Designing a minibinder against an Acinetobacter lipocalin-like protein

A tryptophan, offering a broad aromatic face and a ring NH able to donate a hydrogen bond, marked the site studied on this lipocalin-like domain-containing protein from Acinetobacter. It lay on a β-strand among charged and nonpolar neighbours, and an 86-residue minibinder was modelled against it. All structures and binding effects described here were predicted by computation, and none was measured in a laboratory.

Target sequence: MNISWLKFLFLFLLISYTHAETNLIGIWQGVYENQKVKMPQDRFKECLIKNRTLTISTTNIVDEIKSFTCDLGNGKYSRFENWQKRSEIDSIIEKENYYLVHYSHCWFNCYEKYKKKDQSSIALEYKNDISIFTKIK

Starting binder sequence: MTYRIELTIVTPDGEIIPVTLIRDRDPDLYDLMEIVRDAAEENAGLAAGTKVRASVFNSDGELVASMNVTFYEGTRAEVDAQIAAA

The two are predicted to dock like this:
């Protein structure tokens, strides 16, 4: 009788059930699609988006930008050294047209909508800005 | 929950300007970027050589986010040389 083997199989099955994944789980790369951006602050946003990745798991989101130098126009540049922010997740609820992400560290207004653009693209809206990400896994 | 944002602005002349802000919400990347840019403009006019370091602390005093930005001016080659020398 191999009781130890049965315990490992049971644990493996439990891990499999508790890690039900949505299509939101993965690695997402920022994509900049605005054609009319020529102001310095708009160029900075373009640089940020193009260098931004989101690594989304069942328990957290890691939002990263590695260092880059951004051409702001007219001989001006900004050097962005780094950014990393880790946000803990209570739940991800899939809806028809978006994912509703609930962060674990607060009570109110801790939801964020990750809108579905298509099978491999999502959009985040904030103060009239739209950030688009493409899944790269 | 409240968040404390500590900014350190270093002007091109080496003046160090500390700024502390309190927020009721966890600032995202664009919130912090806007805060950093506005602080650099208000305190140093976005002058070339200006540096801004931002640190975000939660109510428990833990560092939850940071951002470092430096402003440059010149040709791309000149800027690349300045960055490499830093």
């Amino acid at each position: 009788m191999n009781i130890s083997w049965l315990k490992f199989l049971f644990l493996f099955l439990l891990i499999s059930y508790t890690h039900a994944e949505t299509n939101l789980i993965g690695i997402w790369q920022g994509v900049y699609e605005n054609q009319k951006v020529k102001m310095p602050q708009d160029r900075f946003k373009e640089c940020l988006i193009k260098n931004r990745t989101l690594t989304i798991s069942t328990t957290n989101i890691v939002d990263e930008i590695k260092s880059f130098t951004c051409d702001l126009g007219n001989g001006k540049y900004s050097r962005f050294e780094n950014w990393q922010k880790r946000s803990e997740i209570d739940s991800i609820i899939e809806k028809e047209n978006y994912y509703l992400v609930h962060y674990s560290h607060c009570w109110f207004n801790c939801y964020e909508k990750y809108k579905k653009k298509d099978q491999s693209s999502i959009a985040l809206e904030y103060k009239n800005d739209i950030s688009i990400f493409t899944k790269i896994k | 929950m409240t968040y404390r944002i500590e900014l350190t602005i270093v002007t091109p002349d080496g003046e160090i300007i500390p700024v502390t802000l309190i927020r009721d919400r966890d600032p995202d990347l664009y919130d912090l970027m806007e805060i950093v840019r506005d602080a650099a403009e208000e305190n140093a006019g976005l002058a070339a050589g200006t540096k801004v370091r931002a640190s975000v602390f939660n109510s428990d005093g833990e560092l939850v986010a940071s951002m470092n930005v430096t402003f440059y001016e010149g040709t791309r080659a000149e800027v690349d040389a300045q960055i490499a020398a830093a």

In the starting design, the binder's fourth strand paired with the target strand carrying that tryptophan, W83. The binder's first helix and the loop before it reached W83 and the target's F44, L48, K85 and Y126, while its second helix lay against the target's Y77 and R79. All mutations were in the binder. Each mutant was made from the best design so far, called the current lead, and compared with it.

The first mutant combined S66→Y, F71→M and R76→D, and ranked about the same as the starting design. On the fourth strand, serine had only grazed the target, whereas Y66 lay against the target's N82 and Q84 and formed a backbone hydrogen bond with Q84. M71 kept the contact with the target's S78, and D76, in the second helix, still bonded to the target's Y77. The added contact brought no net gain, and the starting design remained the current lead.

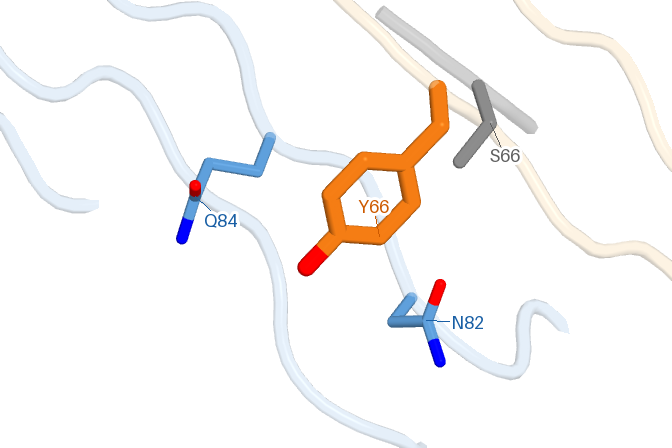
S66→Y beside the target's N82 and Q84, with the old side chain in gray, the new one in orange and target residues in blue. Dashes in these pictures mark polar contacts in a single prediction; the text counts only contacts that most of the models share.

With M67→V and R76→A, predicted affinity was lower. M67 had reached from the fourth strand to the target's F80 and W83, and R76 had rested on the target's Y77. Both replacements were shorter and may have left gaps, but the mutant could not be placed reliably on the target, so its contacts offered no explanation.

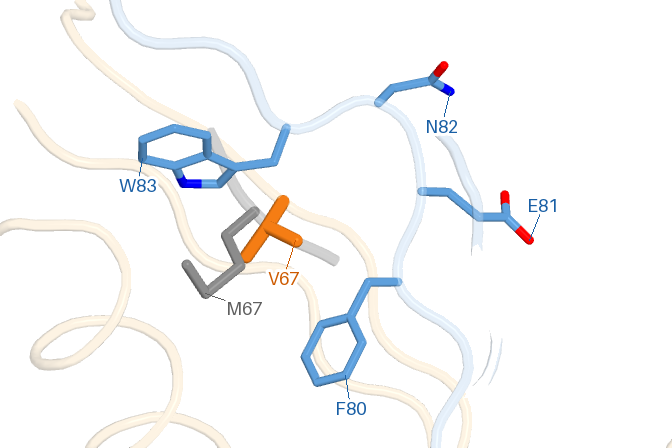
M67→V with the target's F80, E81, N82 and W83.

L32→K, in the first helix, weakened the modelled interaction. Leucine had lain against the target's W83, while lysine found no lasting partner, and the binder's nearby P27, Y30 and D31 lost hydrogen bonds to the target. A charged side chain was probably a poor substitute for a nonpolar one beside the tryptophan ring.

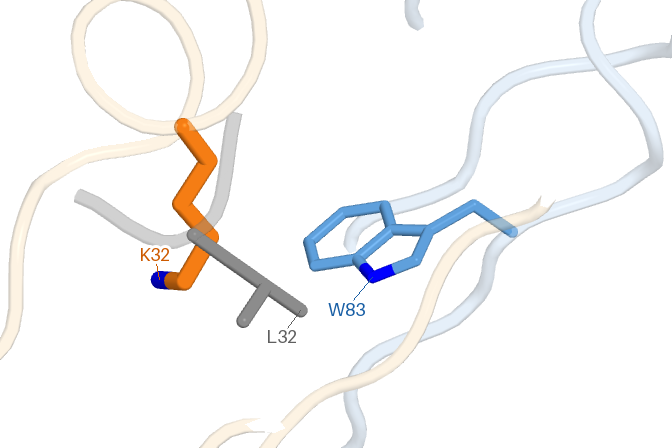
L32→K and the target's W83.

V79→T left predicted affinity essentially unchanged. Threonine has nearly the shape of valine, and it sat against the target's Y77 just as valine had. This position in the second helix apparently tolerated a hydroxyl without profiting from it.

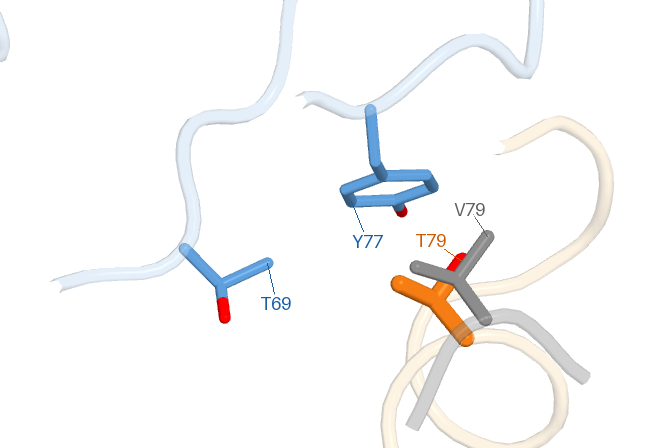
V79→T with the target's T69 and Y77.

A mutant carrying Y30→L, G74→T and R76→Y ranked level with the current lead. In the first helix, L30 gave up the tyrosine's hydrogen bond to the target's S131. T74, in the loop after the fourth strand, lost the backbone bond to the target's G75, and Y76 let go of the target's Y77. The binder shifted on the site, and the lost bonds seemed dispensable in its new position.

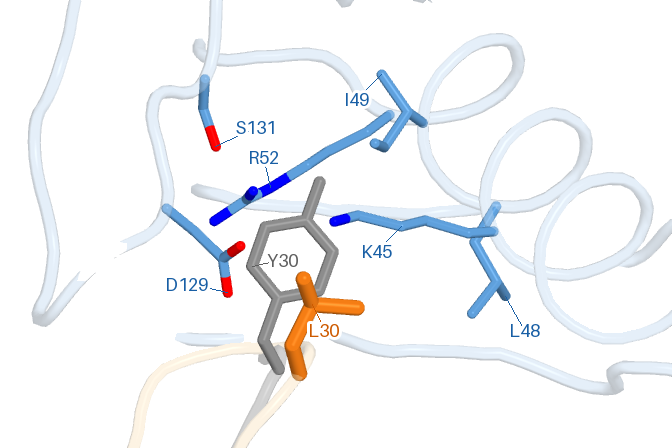
Y30→L with the target's K45, L48, I49, R52, D129 and S131.

Predicted affinity decreased when D28→F, L29→M and R76→Y were introduced together. The loop residue D28 had touched the target's Y126, and L29, in the first helix, had nestled among the target's R52, I65 and W83. No dependable model of the complex emerged. Since Y76 had been tolerated in the previous mutant, suspicion fell on the other two mutations, which could not be separated.

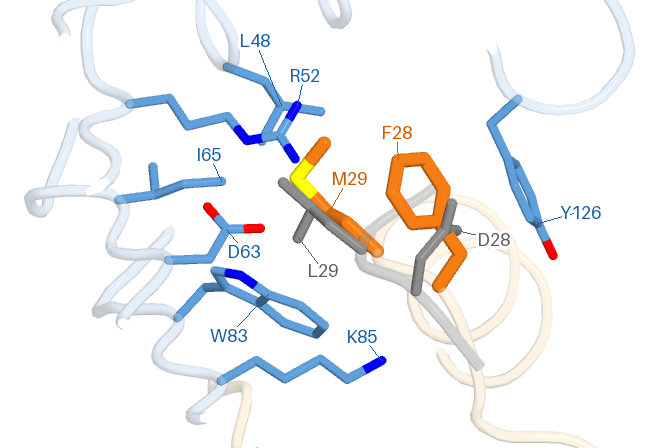
L29→M and D28→F with the target's L48, R52, D63, I65, W83, K85 and Y126.

The pair R25→L and R76→L made little difference to the modelled interaction. Loop position 25 had no stable contact with the target in either form. L76 still leaned on the target's Y77, without the arginine's hydrogen bond, and the binder's E73 gained a salt bridge to the target's K76. Position 76 thus appeared to accept quite different chemistries.

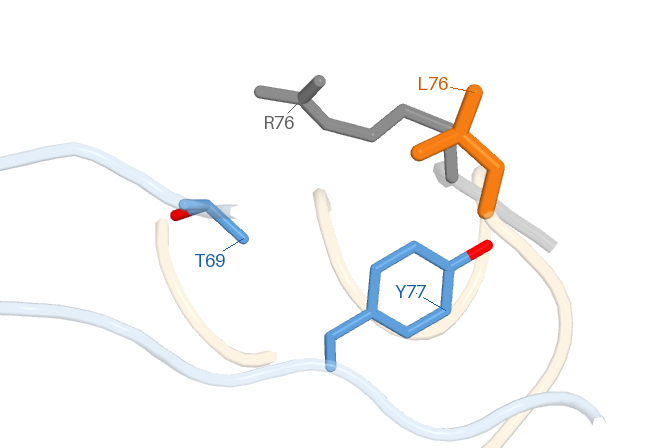
R76→L with the target's T69 and Y77.

Y3→F with L29→A also ranked alongside the current lead. Position 3, on the first strand, lay outside the interface. A29 no longer reached the target's R52 or I65 but still touched W83, which suggested that the full bulk of leucine was not required.

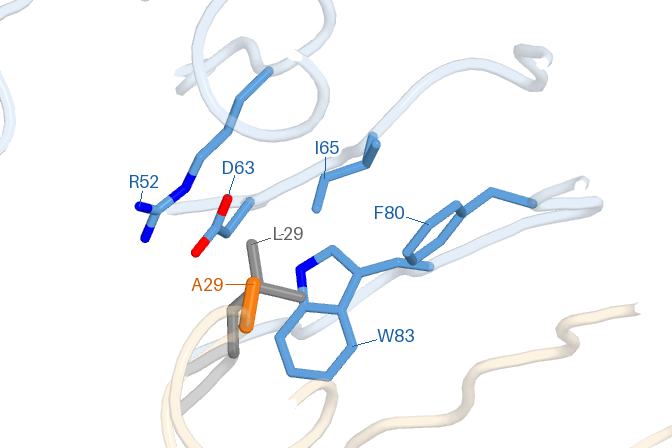
L29→A with the target's R52, D63, I65, F80 and W83.

For L29→N, predicted affinity was lower. Asparagine kept contact with the target's I65 and W83 and added a hydrogen bond to its D63, but the binder's L32 came away from W83. Given that alanine had been tolerated, polarity was a likelier cause than size: an amide sheds water on entering a largely nonpolar patch, and the new bond may not have repaid that cost.

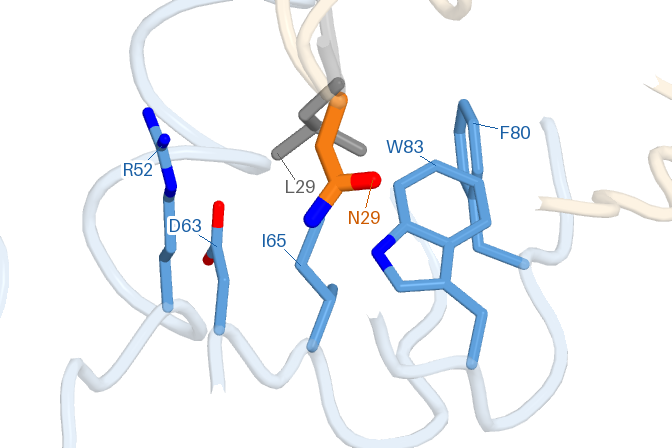
L29→N with the target's R52, D63, I65, F80 and W83.

Combining D28→N, L32→F and F71→R produced no clear change in predicted affinity. N28 stayed against the target's Y126, while R71 only brushed the target's S78, on which phenylalanine had rested. F32 preserved the contact with the target's W83 that lysine had lost, consistent with a preference for nonpolar side chains there.

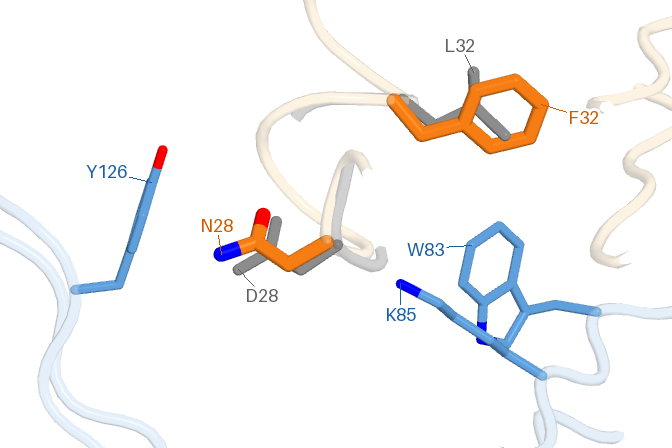
D28→N and L32→F with the target's W83, K85 and Y126.

With A65→Q and R76→E, the modelled interaction became stronger. On the fourth strand, alanine had simply touched the target's W83 and K85, whereas glutamine, longer and tipped with an amide, hydrogen-bonded to W83 while lying along K85. E76 remained against the target's Y77 and bonded to it. Between them, the binder's N68 gained contact with the target's N82, T70 bonded to the target's E81, and G74 paired with the backbone of the target's Y77. Q65 was a plausible source of the gain, although it was not tested alone. Both mutations were carried forward in the new current lead.

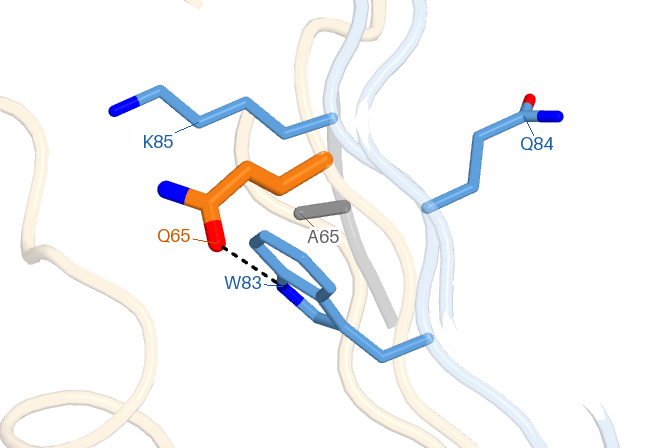
A65→Q with the target's W83, Q84 and K85.

The mutant with N68→S and T70→D ranked worse than this lead. N68 had contacted and hydrogen-bonded to both E81 and N82 of the target, but the shorter serine held only E81. D70 replaced the threonine's hydrogen bond to the target's E81 with a negative charge close to that carboxylate. Either the lost contact or the repulsion could have been responsible.

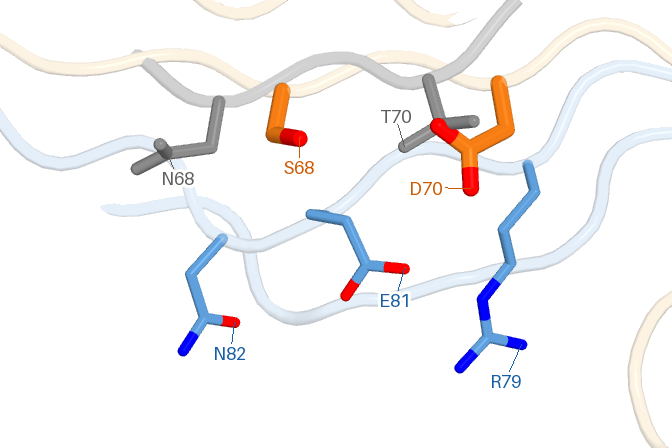
N68→S and T70→D with the target's R79, E81 and N82.

Predicted affinity decreased sharply with D31→L, Q65→L and N68→S. In the first helix, L31 could not form the aspartate's salt bridge to the target's K127. L65 touched the target's W83 without hydrogen-bonding to it, and S68 again lacked the contact with the target's N82. The binder moved, and its D26 lost a salt bridge to the target's K85. With several polar links removed at once, no single mutation could be blamed.

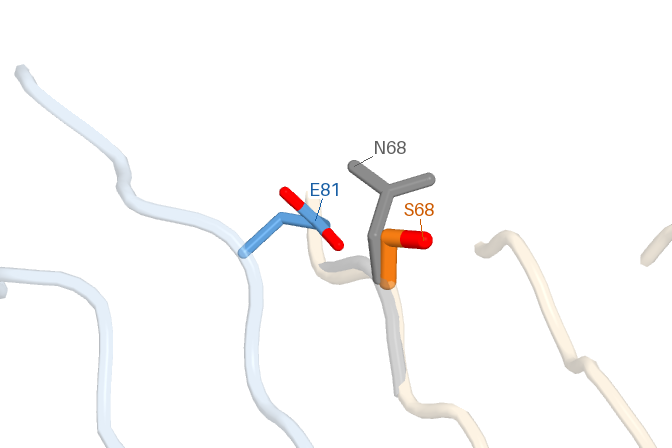
N68→S beside the target's E81, with the old binder superimposed on the new pose.

M33→F, N68→L and T70→Y together made the modelled interaction much weaker. F33, in the first helix, kept the target's F44 but exchanged its L48 for F80. Like serine, L68 lost the target's N82. Y70 spread across the target's R79 and E81, and the backbone bond from the binder's G74 to the target's Y77 disappeared. The larger side chains may have disturbed the strand pairing, though their separate effects were unknown.

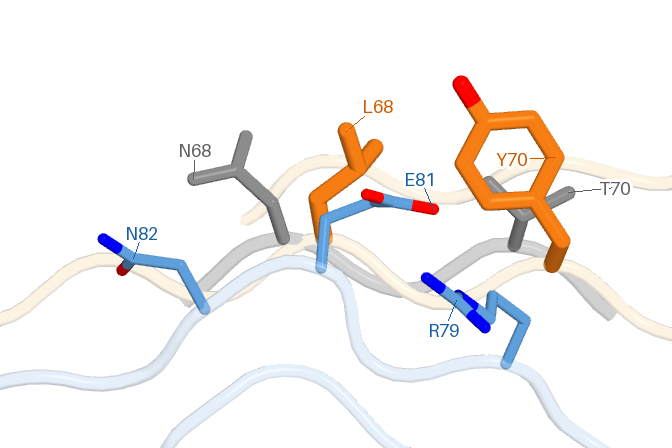
N68→L and T70→Y with the target's R79, E81 and N82.

A mutant bearing M1→S, M67→V and G74→A ranked far worse. S1 lost a marginal contact with the target's H105, and V67 still touched the target's F80 and W83. A74 rested on the target's Y77 but lacked the backbone bond made by glycine, which can adopt conformations difficult for other residues. Because threonine had been tolerated at 74 in the starting design, glycine was not an absolute requirement. Both mutants containing V67 had fared poorly, but neither isolated it.

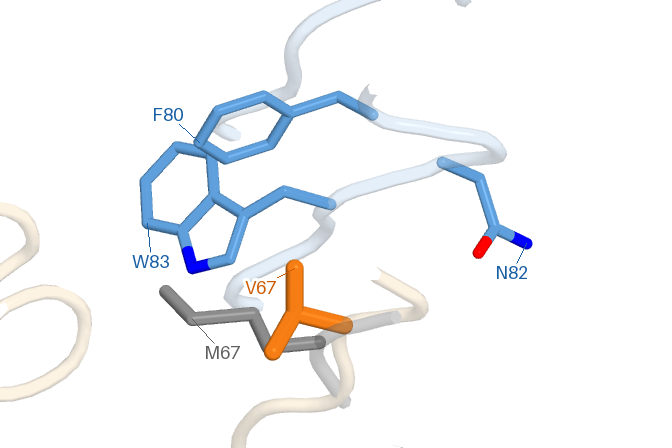
M67→V with the target's F80, N82 and W83.

With T70→I, predicted affinity was much higher. Isoleucine gave up the hydrogen bond to the target's E81 while still lying against that residue, and the binder's D31 regained a hydrogen bond to the target's Y126. Like threonine, isoleucine is β-branched and suits a strand, but it may have covered the aliphatic part of the glutamate better, without the charge of aspartate or the bulk of tyrosine. The contacts alone did not account for so large an effect. This mutant became the current lead.

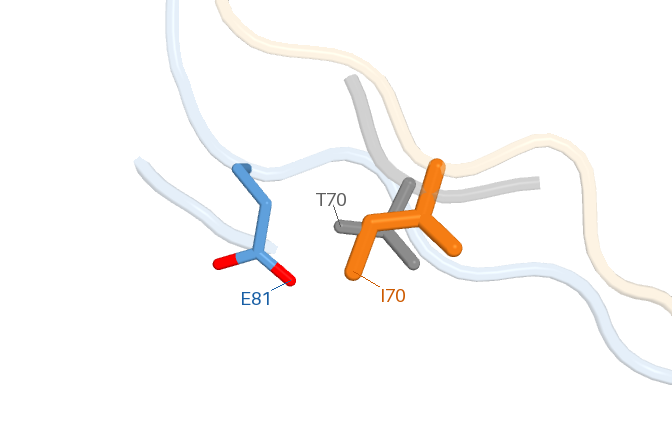
T70→I beside the target's E81.

R25→K and Y30→E caused a large decrease in predicted affinity. Position 25 again stayed clear of the target. Y30, which in this lead lay against the target's K45, gave way to a carboxylate near the target's D129. As leucine had been tolerated at 30, charge repulsion was a more likely explanation than loss of the ring.

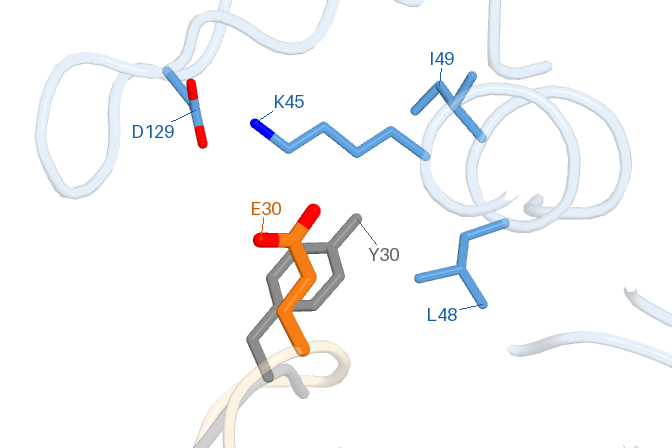
Y30→E with the target's K45, L48, I49 and D129.

The single mutation Q65→H ranked far worse. Histidine reproduced the glutamine's contacts with the target's W83 and K85, including the hydrogen bond, so these did not explain the result. Nearby, however, the binder's P27 and V64 lost backbone bonds to the target's K85 and R86, respectively. A rigid ring may have fitted less easily than a flexible amide, loosening this end of the strand pair.

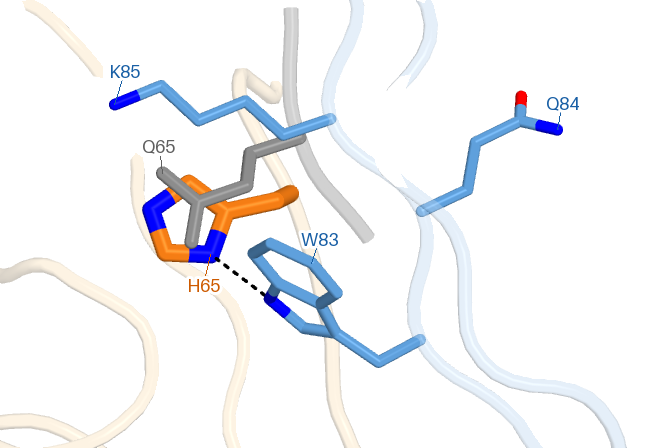
Q65→H with the target's W83, Q84 and K85.

Three mutations in the second helix, E76→R, D80→E and I83→A, increased predicted affinity. The restored R76 lay on the target's Y77 as glutamate had, and A83 kept the contact with the target's R79 despite its smaller size. D80 had had no regular partner, but E80, one methylene longer, reached the target's T69 and hydrogen-bonded to it. That added reach was a reasonable explanation, although the three effects were not separated. All three mutations were kept.

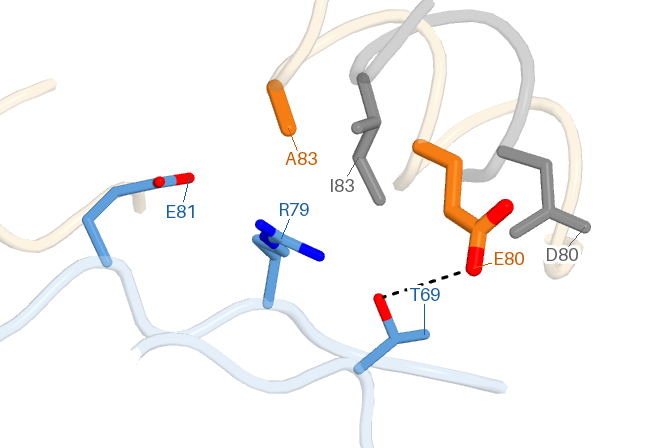
I83→A and D80→E with the target's T69, R79 and E81.

This mutant was the best design overall. It differed from the start by A65→Q, T70→I, D80→E and I83→A, its interface was modelled with confidence, and its predicted affinity was far higher than that of the starting design.

Final binder sequence: MTYRIELTIVTPDGEIIPVTLIRDRDPDLYDLMEIVRDAAEENAGLAAGTKVRASVFNSDGELVQSMNVIFYEGTRAEVEAQAAAA

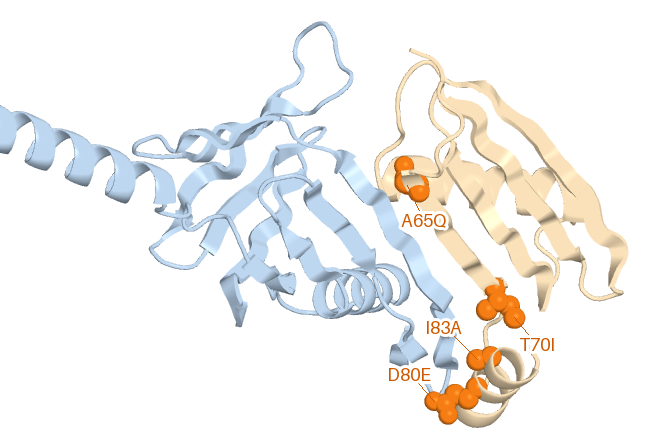
The final complex, with the target in pale blue, the binder in pale orange and the side chains that differ from the start as orange spheres.

Taken together, the predictions favored a binder strand paired with the target between Y77 and R86. The clearest preferences on that strand were for a compact, branched nonpolar residue at 70, beside the target's E81, and for glutamine over histidine at 65, beside the target's W83 and K85. Asparagine at 68, facing the target's N82, and methionine at 67, against its W83, seemed worth keeping, although they were only replaced alongside other mutations.

Around the target's W83, the models favored nonpolar side chains at binder positions 29 and 32, with some freedom in size. The best design also retained M33 against the target's F44 and L48, and D26 and D31 opposite the target's K85 and K127, respectively. In the second helix, position 76 was permissive, and glutamate at 80, within reach of the target's T69, belonged to the favored combination. The predictions argued against asparagine at 29, lysine at 32 and a histidine ring at 65 and, less directly, against acidic residues at 30 and 70, where they faced the target's own D129 and E81.